Substitutions in a nanobody against a YCII-related domain

Target, a YCII-related domain-containing protein from Hyphomicrobiales: MITYFVVQSFTLGSRGAFIADDPVPATGAEHARRLAEKLAANKAGVIAFSRSGDQATGEFEDATVLFISGDLPTEVEEAIAA

Starting nanobody, numbered sequentially rather than by an antibody scheme: QVQLQQSGGGLVQAGGSLRLSCAASGRTSGVYNVGWFRQAPGKEREFVGGIRLRSGSTTYADSVRGRFTISRDDAKATVYLQMNSLKPEDTAVYYCATRYLDFTPYGIVFTPIWGQGTQVTVSS

Here is the predicted structure of the unmutated complex.
């Protein structure tokens, strides 16, 4: 069983489309939240998430949202609108 | 890991109706939007309409607005395209598609998944 923490930010391109920035791995939930908060000041949107699963089987739980700020691609907004 | 299975096409007279189905199977939790596209022989593939599965919000191309309706059955993980008042120019292979969303250690990844396509032929 492993858990990974990721911060994904998005920038608006010249045509108004979202551009996914390089993702940033984090060491834990609080680190992910703090990093996402810092990025939010300069990004169109930011999401921090974690996911837990079994590497051997490839079975993973649904992502847990740790932090959201700004505007995200439609698919991401739909995914987290539970 | 996720598949889209289409059904419901065929031959119909102008003015008639058909309903296309797009059933998702496998890991359907990553399917949040479904779009319908069509491609007539010698033409580029064109957007027909789409649905956001959480909100139910739909959009349509101008050429089909008022004639086509997208709906869903969440229990069956199926999206429908109801096509009414069909015209010969609606003749095409119809595809459903999604941008499957995955939350990976390497970020959020979007994977396009297409159904196999179904022929719709509208005779005059």

The site combined an acidic helix, including the target's Glu75 and Glu78, with strands bearing its Tyr4, Gln8, Phe49 and Arg51. The nanobody's CDR1 and CDR2 loops met the helix, while CDR3 reached both surfaces. Nothing was measured in a lab, so every structure and effect here was computed.

1. Y100E+F103M+T104S+P105Y, computed against the starting design, came out positive for binding. In CDR3, Met103 kept phenylalanine's contacts with target Phe49 and Arg51 but lost those with Tyr4, Ala63 and Ala79. Tyr105 took over the backbone hydrogen bond to target Tyr4, plausibly because it has the amide hydrogen that proline lacks. Glu100 and Ser104 made little or no contact. All four substitutions were carried forward as the working design.

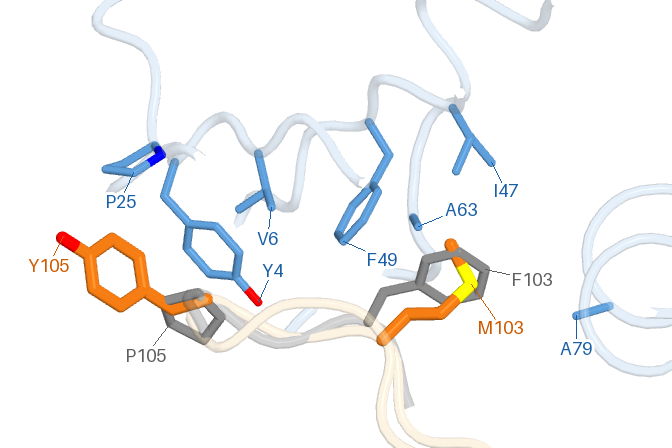
F103M and P105Y near target Tyr4 and Phe49, with old side chains gray, new ones orange and target residues blue. Only one of the repeated predictions is pictured each time, with dashes for its possible hydrogen bonds; the description keeps to bonds found in a majority of the models.

2. With Y32N+L53V+R54T+L101Q, modelled binding dropped sharply, and no reliable pose emerged. Tyr32, Arg54 and Leu101 had all rested against the target helix. Smaller or more polar side chains may have covered it poorly.

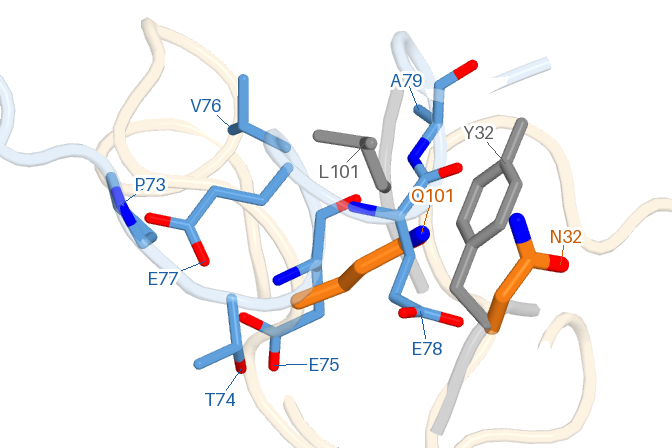
Y32N and L101Q overlaid on the earlier pose, beside target Glu75, Val76 and Glu78.

3. For R99S+Y105P, predicted binding deteriorated greatly versus the working design. Ser99 still touched target Glu75 but could not replace arginine's salt bridge, and proline gave up the backbone hydrogen bond to target Tyr4. The mutant thus lost a polar link on each side of the site.

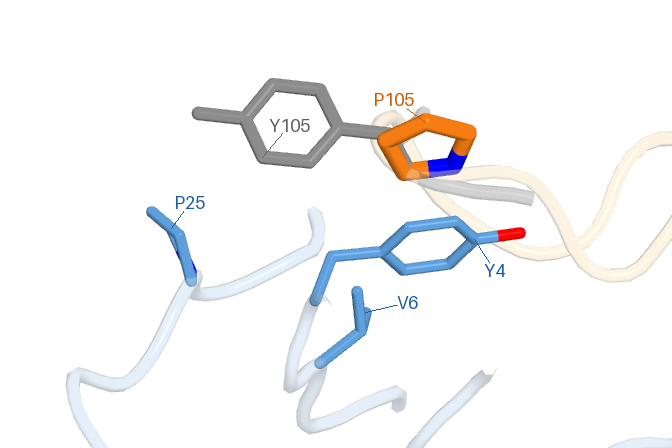
Y105P beside target Tyr4, Val6 and Pro25.

4. Under R52N+Y105P+Y106G+F110L, computed affinity moved far downward. Asn52 in CDR2 lost arginine's packing on target Thr74 and Glu78, and Pro105 again lacked the backbone bond. Leu110 reached only Glu75 of the target, whereas phenylalanine had also covered Pro73 and Val76.

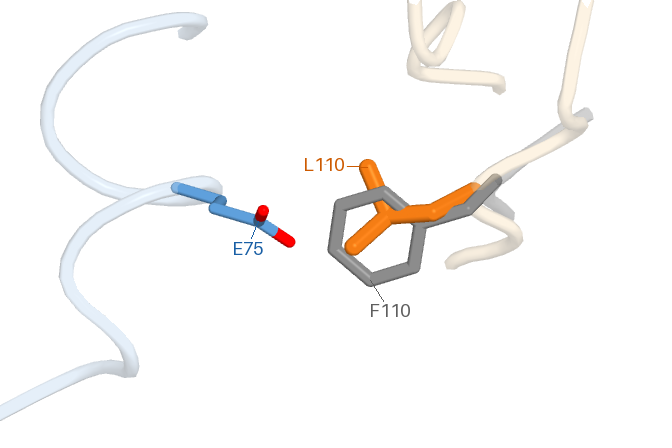
F110L beside target Glu75, with the old binder overlaid on the new pose.

5. Should Y106R+V109R be adopted, the model predicted, the target would be held more tightly. Arg106, like the tyrosine before it, only grazed target Pro23, and position 109 had no lasting contact either way. Contacts did not explain the gain, although added positive charge might suit the acidic target. This mutant became the working design.

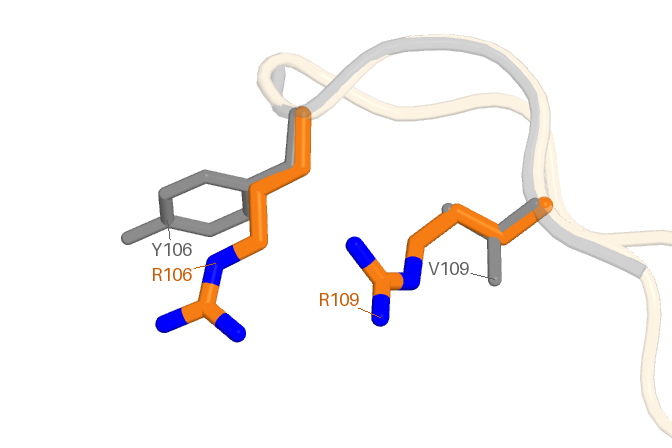
Y106R and V109R, with no target residue close enough to draw.

6. The R54Y+R99F+M103V+Y105W mutant was expected to bind far more weakly than the working design, and could not be placed reliably. Phenylalanine removed the charge that paired with target Glu75, while shorter Val103 and bulkier Trp105 may have fitted the strands badly. No single substitution could be blamed.

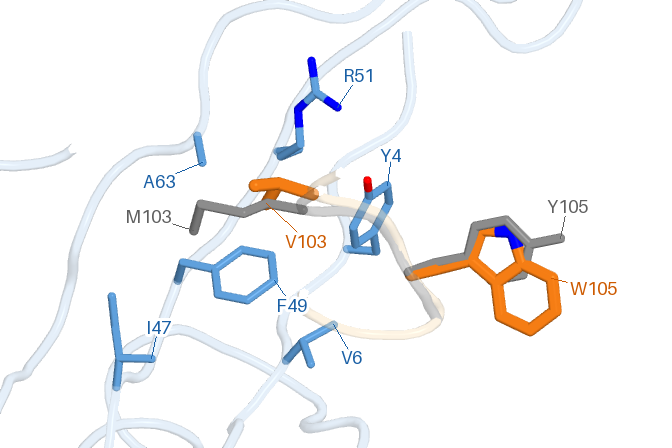
M103V and Y105W near target Tyr4, Phe49 and Arg51.

7. Y32P+R54L+S55G+R106K was computed to be negative for binding. Pro32 lost tyrosine's packing on target Glu78 and Ala79, and Gly55 lost a backbone hydrogen bond to Glu78. Leu54 kept its own bond to that glutamate but not the one to target Ala81, suggesting a looser hold on the helix.

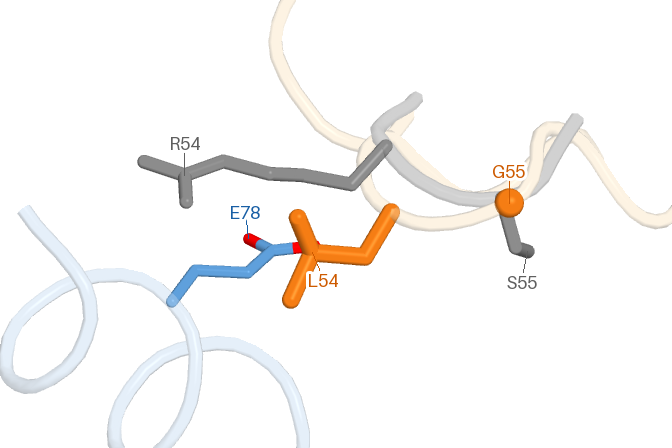
R54L and S55G beside target Glu78, with the old binder overlaid on the new pose.

8. When R52K+L53Q+S104G+F110I was tried, binding dropped in the model. Lysine preserved the charge at 52 but lost the salt bridge to target Glu77 and the packing on Thr74 and Glu78, so arginine's reach and broad tip may have mattered. Ile110 no longer touched target Val76.

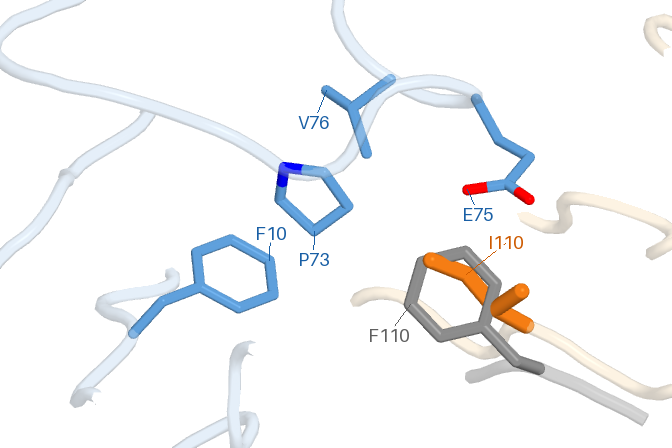
F110I among target Phe10, Pro73, Glu75 and Val76.

9. For R99N+S104W+G107M+F110I, predicted binding deteriorated severely, leaving no trustworthy pose. Neutral Asn99 could not form the salt bridge to target Glu75. Ser104 and Gly107 had lain just off the target's strands, where large side chains may not have had room.

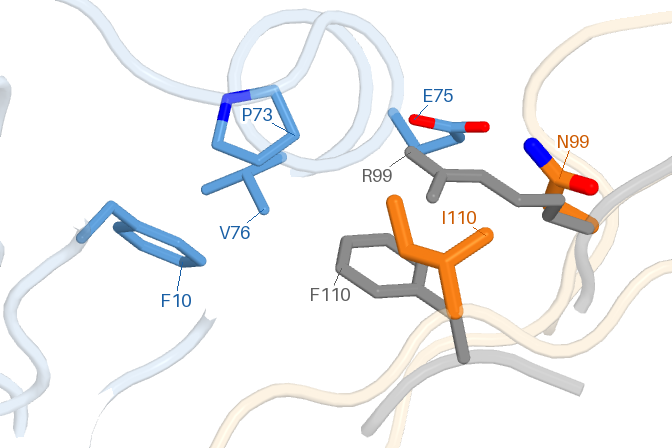
F110I and R99N overlaid on the earlier pose, near target Pro73, Glu75 and Val76.

10. Under Y32D+L101S+Y105K+F110G, modelled affinity fell steeply, and the binder's placement was uncertain. Three aromatic rings and a leucine, all previously packed against the target, disappeared together. Asp32 also put a negative charge where it might repel target Glu78.

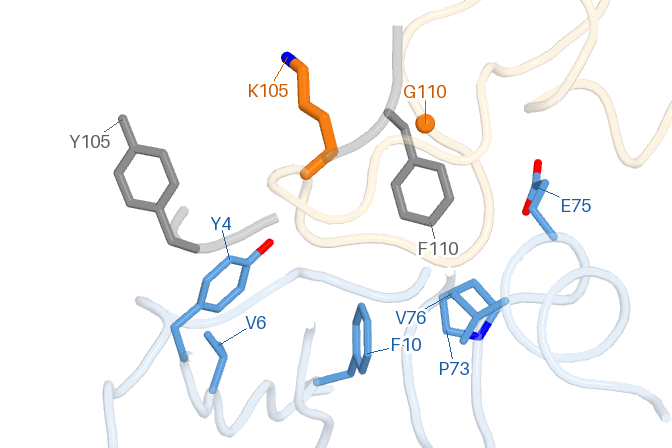
F110G and Y105K overlaid on the earlier pose, near target Tyr4, Pro73 and Val76.

11. If R54N+R99W+L101M+F110S were adopted, the target was predicted to be held much more weakly. The pose shifted, with Asn54 hydrogen bonding to target Glu78 and Ser110 to Glu75, while Met101 kept leucine's contacts. The new bonds apparently did not offset losing the Arg99 salt bridge and Phe110's nonpolar packing.

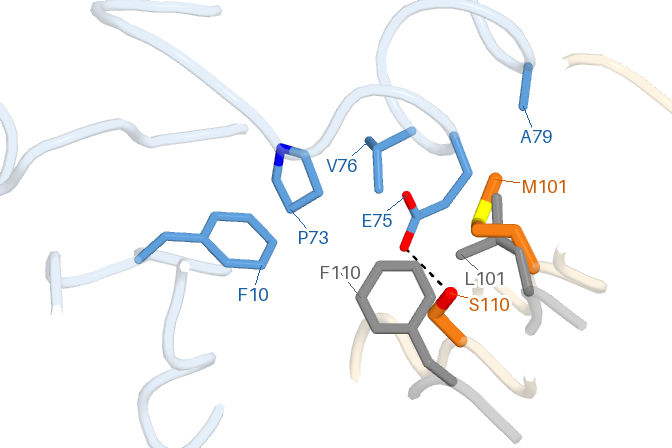
F110S and L101M near target Glu75, Val76 and Ala79.

12. The R99G+G107A mutant was expected to show far weaker binding, and yielded no dependable pose. Gly99 removed the side chain paired with target Glu75. Alanine added only a methyl group near target Val6 and Phe49, but this turn of CDR3 may have needed glycine's small size or flexibility.

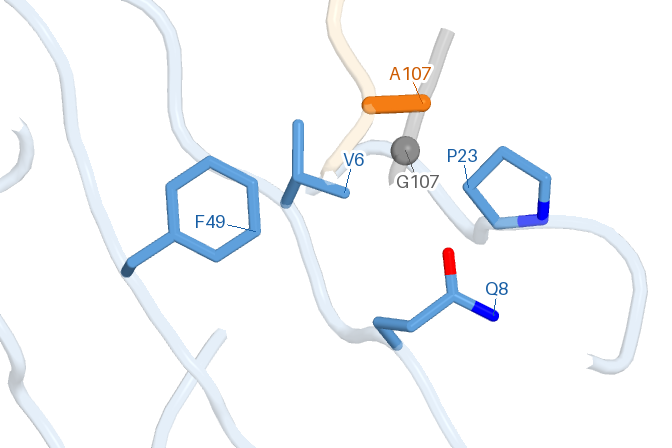
G107A near target Val6, Gln8, Pro23 and Phe49.

13. L101F+Y105L+G107P+F110Y was computed as strongly negative for binding, with no convincing pose. Arg99 remained, so keeping it was not sufficient. Proline may have distorted CDR3, while Phe101 added bulk by target Val76 and Leu105 removed the ring beside target Tyr4.

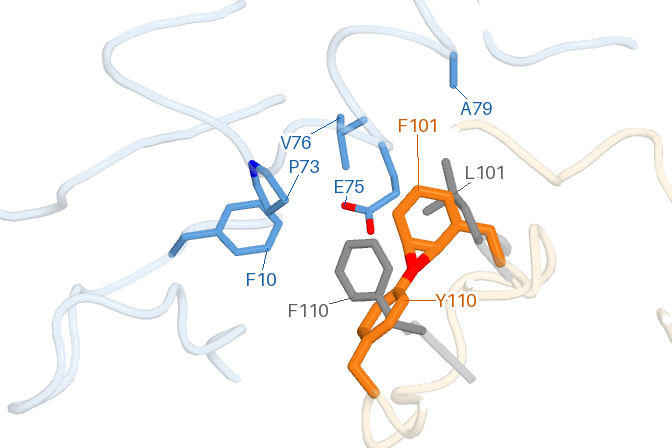
F110Y and L101F overlaid on the earlier pose, near target Pro73, Glu75 and Val76.

14. With N33H+L101N+Y105L+F110I, binding fell sharply according to the model, which found no reliable arrangement. Asn33 in CDR1 had hydrogen bonded to target Thr74, a geometry histidine might not match. Polar Asn101 was probably a poor substitute for leucine against target Val76.

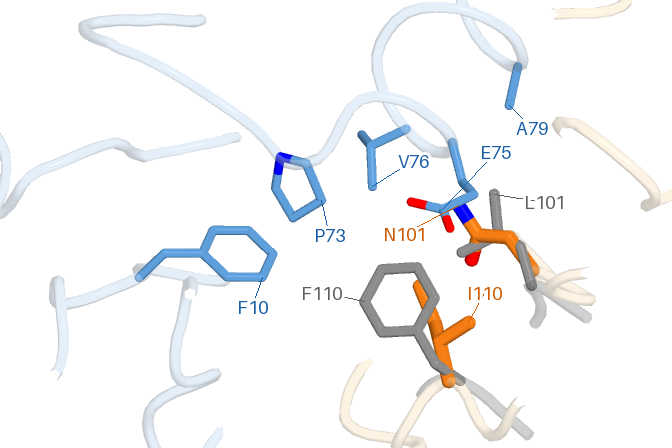
F110I and L101N overlaid on the earlier pose, near target Glu75, Val76 and Ala79.

15. For Y32K+R52D+M103P+R106Y, predicted binding deteriorated greatly, and the pose was unresolved. Asp52 reversed the charge that had paired with target Glu77. Proline may also have disrupted the backbone hydrogen bond from position 103 to target Arg51.

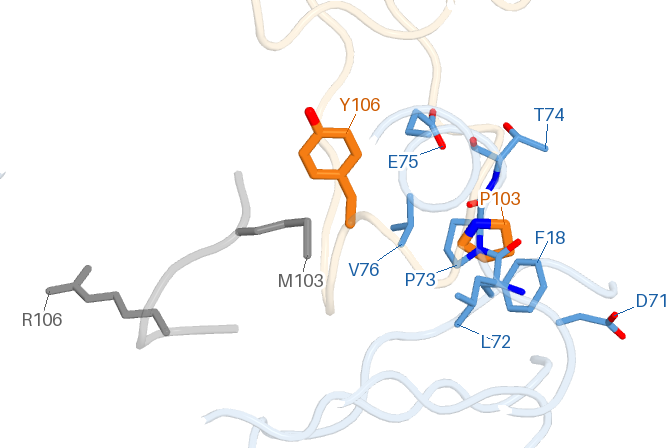
M103P and R106Y overlaid on the earlier pose, with target Phe18 and Asp71 through Val76.

16. Under Y32K+R52D+S104E+Y105G, computed affinity moved far downward. New salt bridges formed from Lys32 to target Glu78 and from Glu104 to target Arg51, but Asp52 lost steady contact. Gly105 kept the backbone bond to target Tyr4 without tyrosine's packing. Extra charge pairs did not guarantee a better predicted interface.

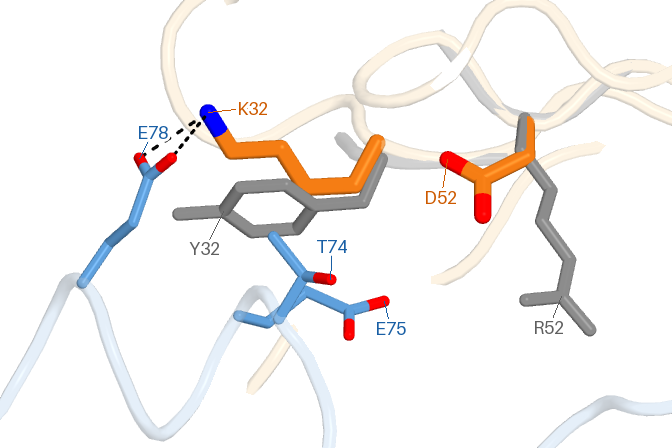
Y32K and R52D near target Thr74, Glu75 and Glu78, with the old binder overlaid on the new pose.

17. Should L53G+S55N+R99S+S104D be adopted, the model indicated, the target would be held far more weakly. Ser99 lost the salt bridge to target Glu75, and Asn55 lost serine's backbone bond to target Glu78. Asp104 merely brushed target Arg51, apparently offering little in return.

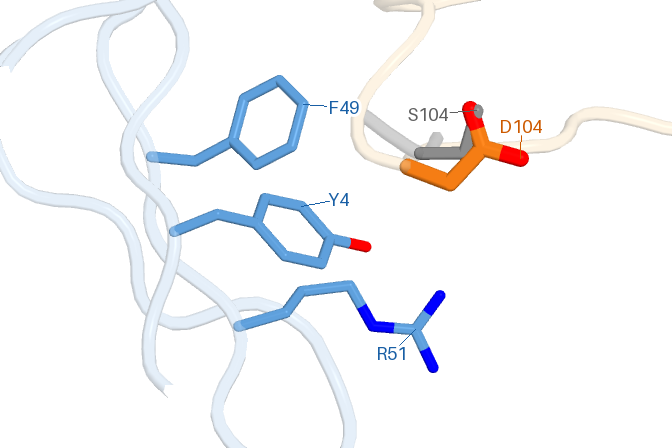
S104D near target Tyr4, Phe49 and Arg51.

18. The V34M+R54Y+D102E+F110L mutant was expected to bind more strongly than the working design. Tyr54 kept arginine's hydrogen bonds to target Glu78 and Ala81 and packed on Ala81 and Ala82, a plausible surface for a flat ring. Asn33 and Ser55 gained hydrogen bonds to target Glu75 and Glu78, respectively. Leu110 lost contact with target Val76, and positions 34 and 102 stayed clear of the target. R54Y and F110L had each appeared in much poorer mutants, so their context seemed to matter. All four were carried forward.

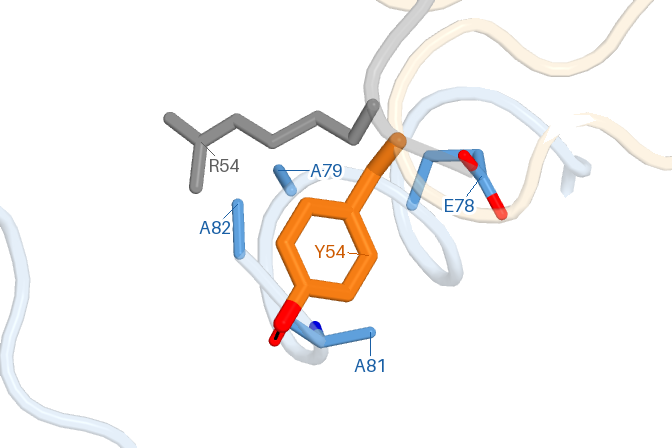
R54Y near target Glu78, Ala79, Ala81 and Ala82.

19. S55G+Y105F+G107R+I108M, computed against the new working design, was strongly negative for binding and gave no credible pose. Gly55 removed a hydroxyl bonded to target Glu78. Ile108 had nestled among target Gln8, Phe10, Phe49 and Val76, a fit that methionine or a bulky neighboring Arg107 might have upset.

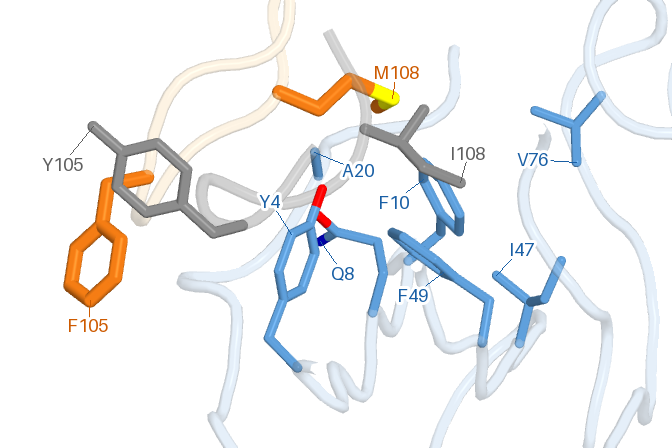
I108M and Y105F overlaid on the earlier pose, near target Tyr4, Gln8, Phe10 and Phe49.

The best design was mutant 18, which also carried the substitutions of mutants 1 and 5. It was predicted to bind far better than the starting nanobody, with a confidently modelled interface.

Final sequence: QVQLQQSGGGLVQAGGSLRLSCAASGRTSGVYNMGWFRQAPGKEREFVGGIRLYSGSTTYADSVRGRFTISRDDAKATVYLQMNSLKPEDTAVYYCATRELEMSYRGIRLTPIWGQGTQVTVSS

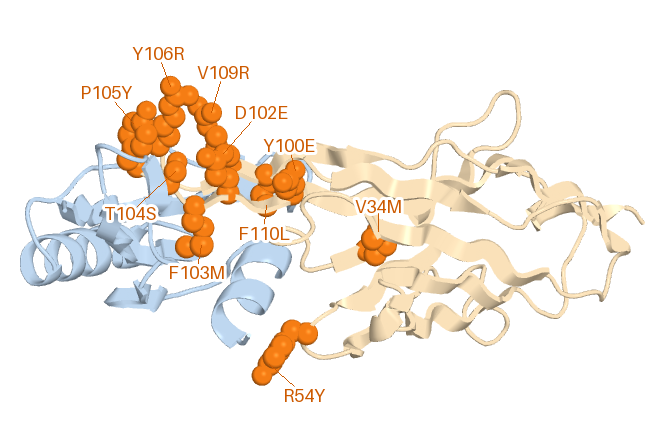
The final complex, with the target pale blue, the binder pale orange and side chains that differ from the start as orange spheres.

Because substitutions always came in groups, each position's role remained an inference. Along the helix, the predictions favored Arg99 paired with target Glu75 and Arg52 with target Glu77, supported by small hydrogen-bonding side chains at Asn33 and Ser55. They also favored packing from Tyr32 on target Glu78 and Ala79, Tyr54 on Ala81 and Ala82, Leu101 on Val76, and leucine or phenylalanine at 110 on Pro73.

Along the strands, the predictions favored flexible, nonpolar Met103 against target Phe49, Tyr105 against target Tyr4, and branched Ile108 against target Phe10 and Phe49. These three also made backbone hydrogen bonds to the target's Arg51, Tyr4 and Gln8, respectively, and glycine was preferred at 107. The changes to avoid, on this computed evidence, were losing the positive charge at 99, placing an acid at 52, putting proline at 103, 105 or 107, and trading nonpolar packing at 101 or 110 for small polar groups.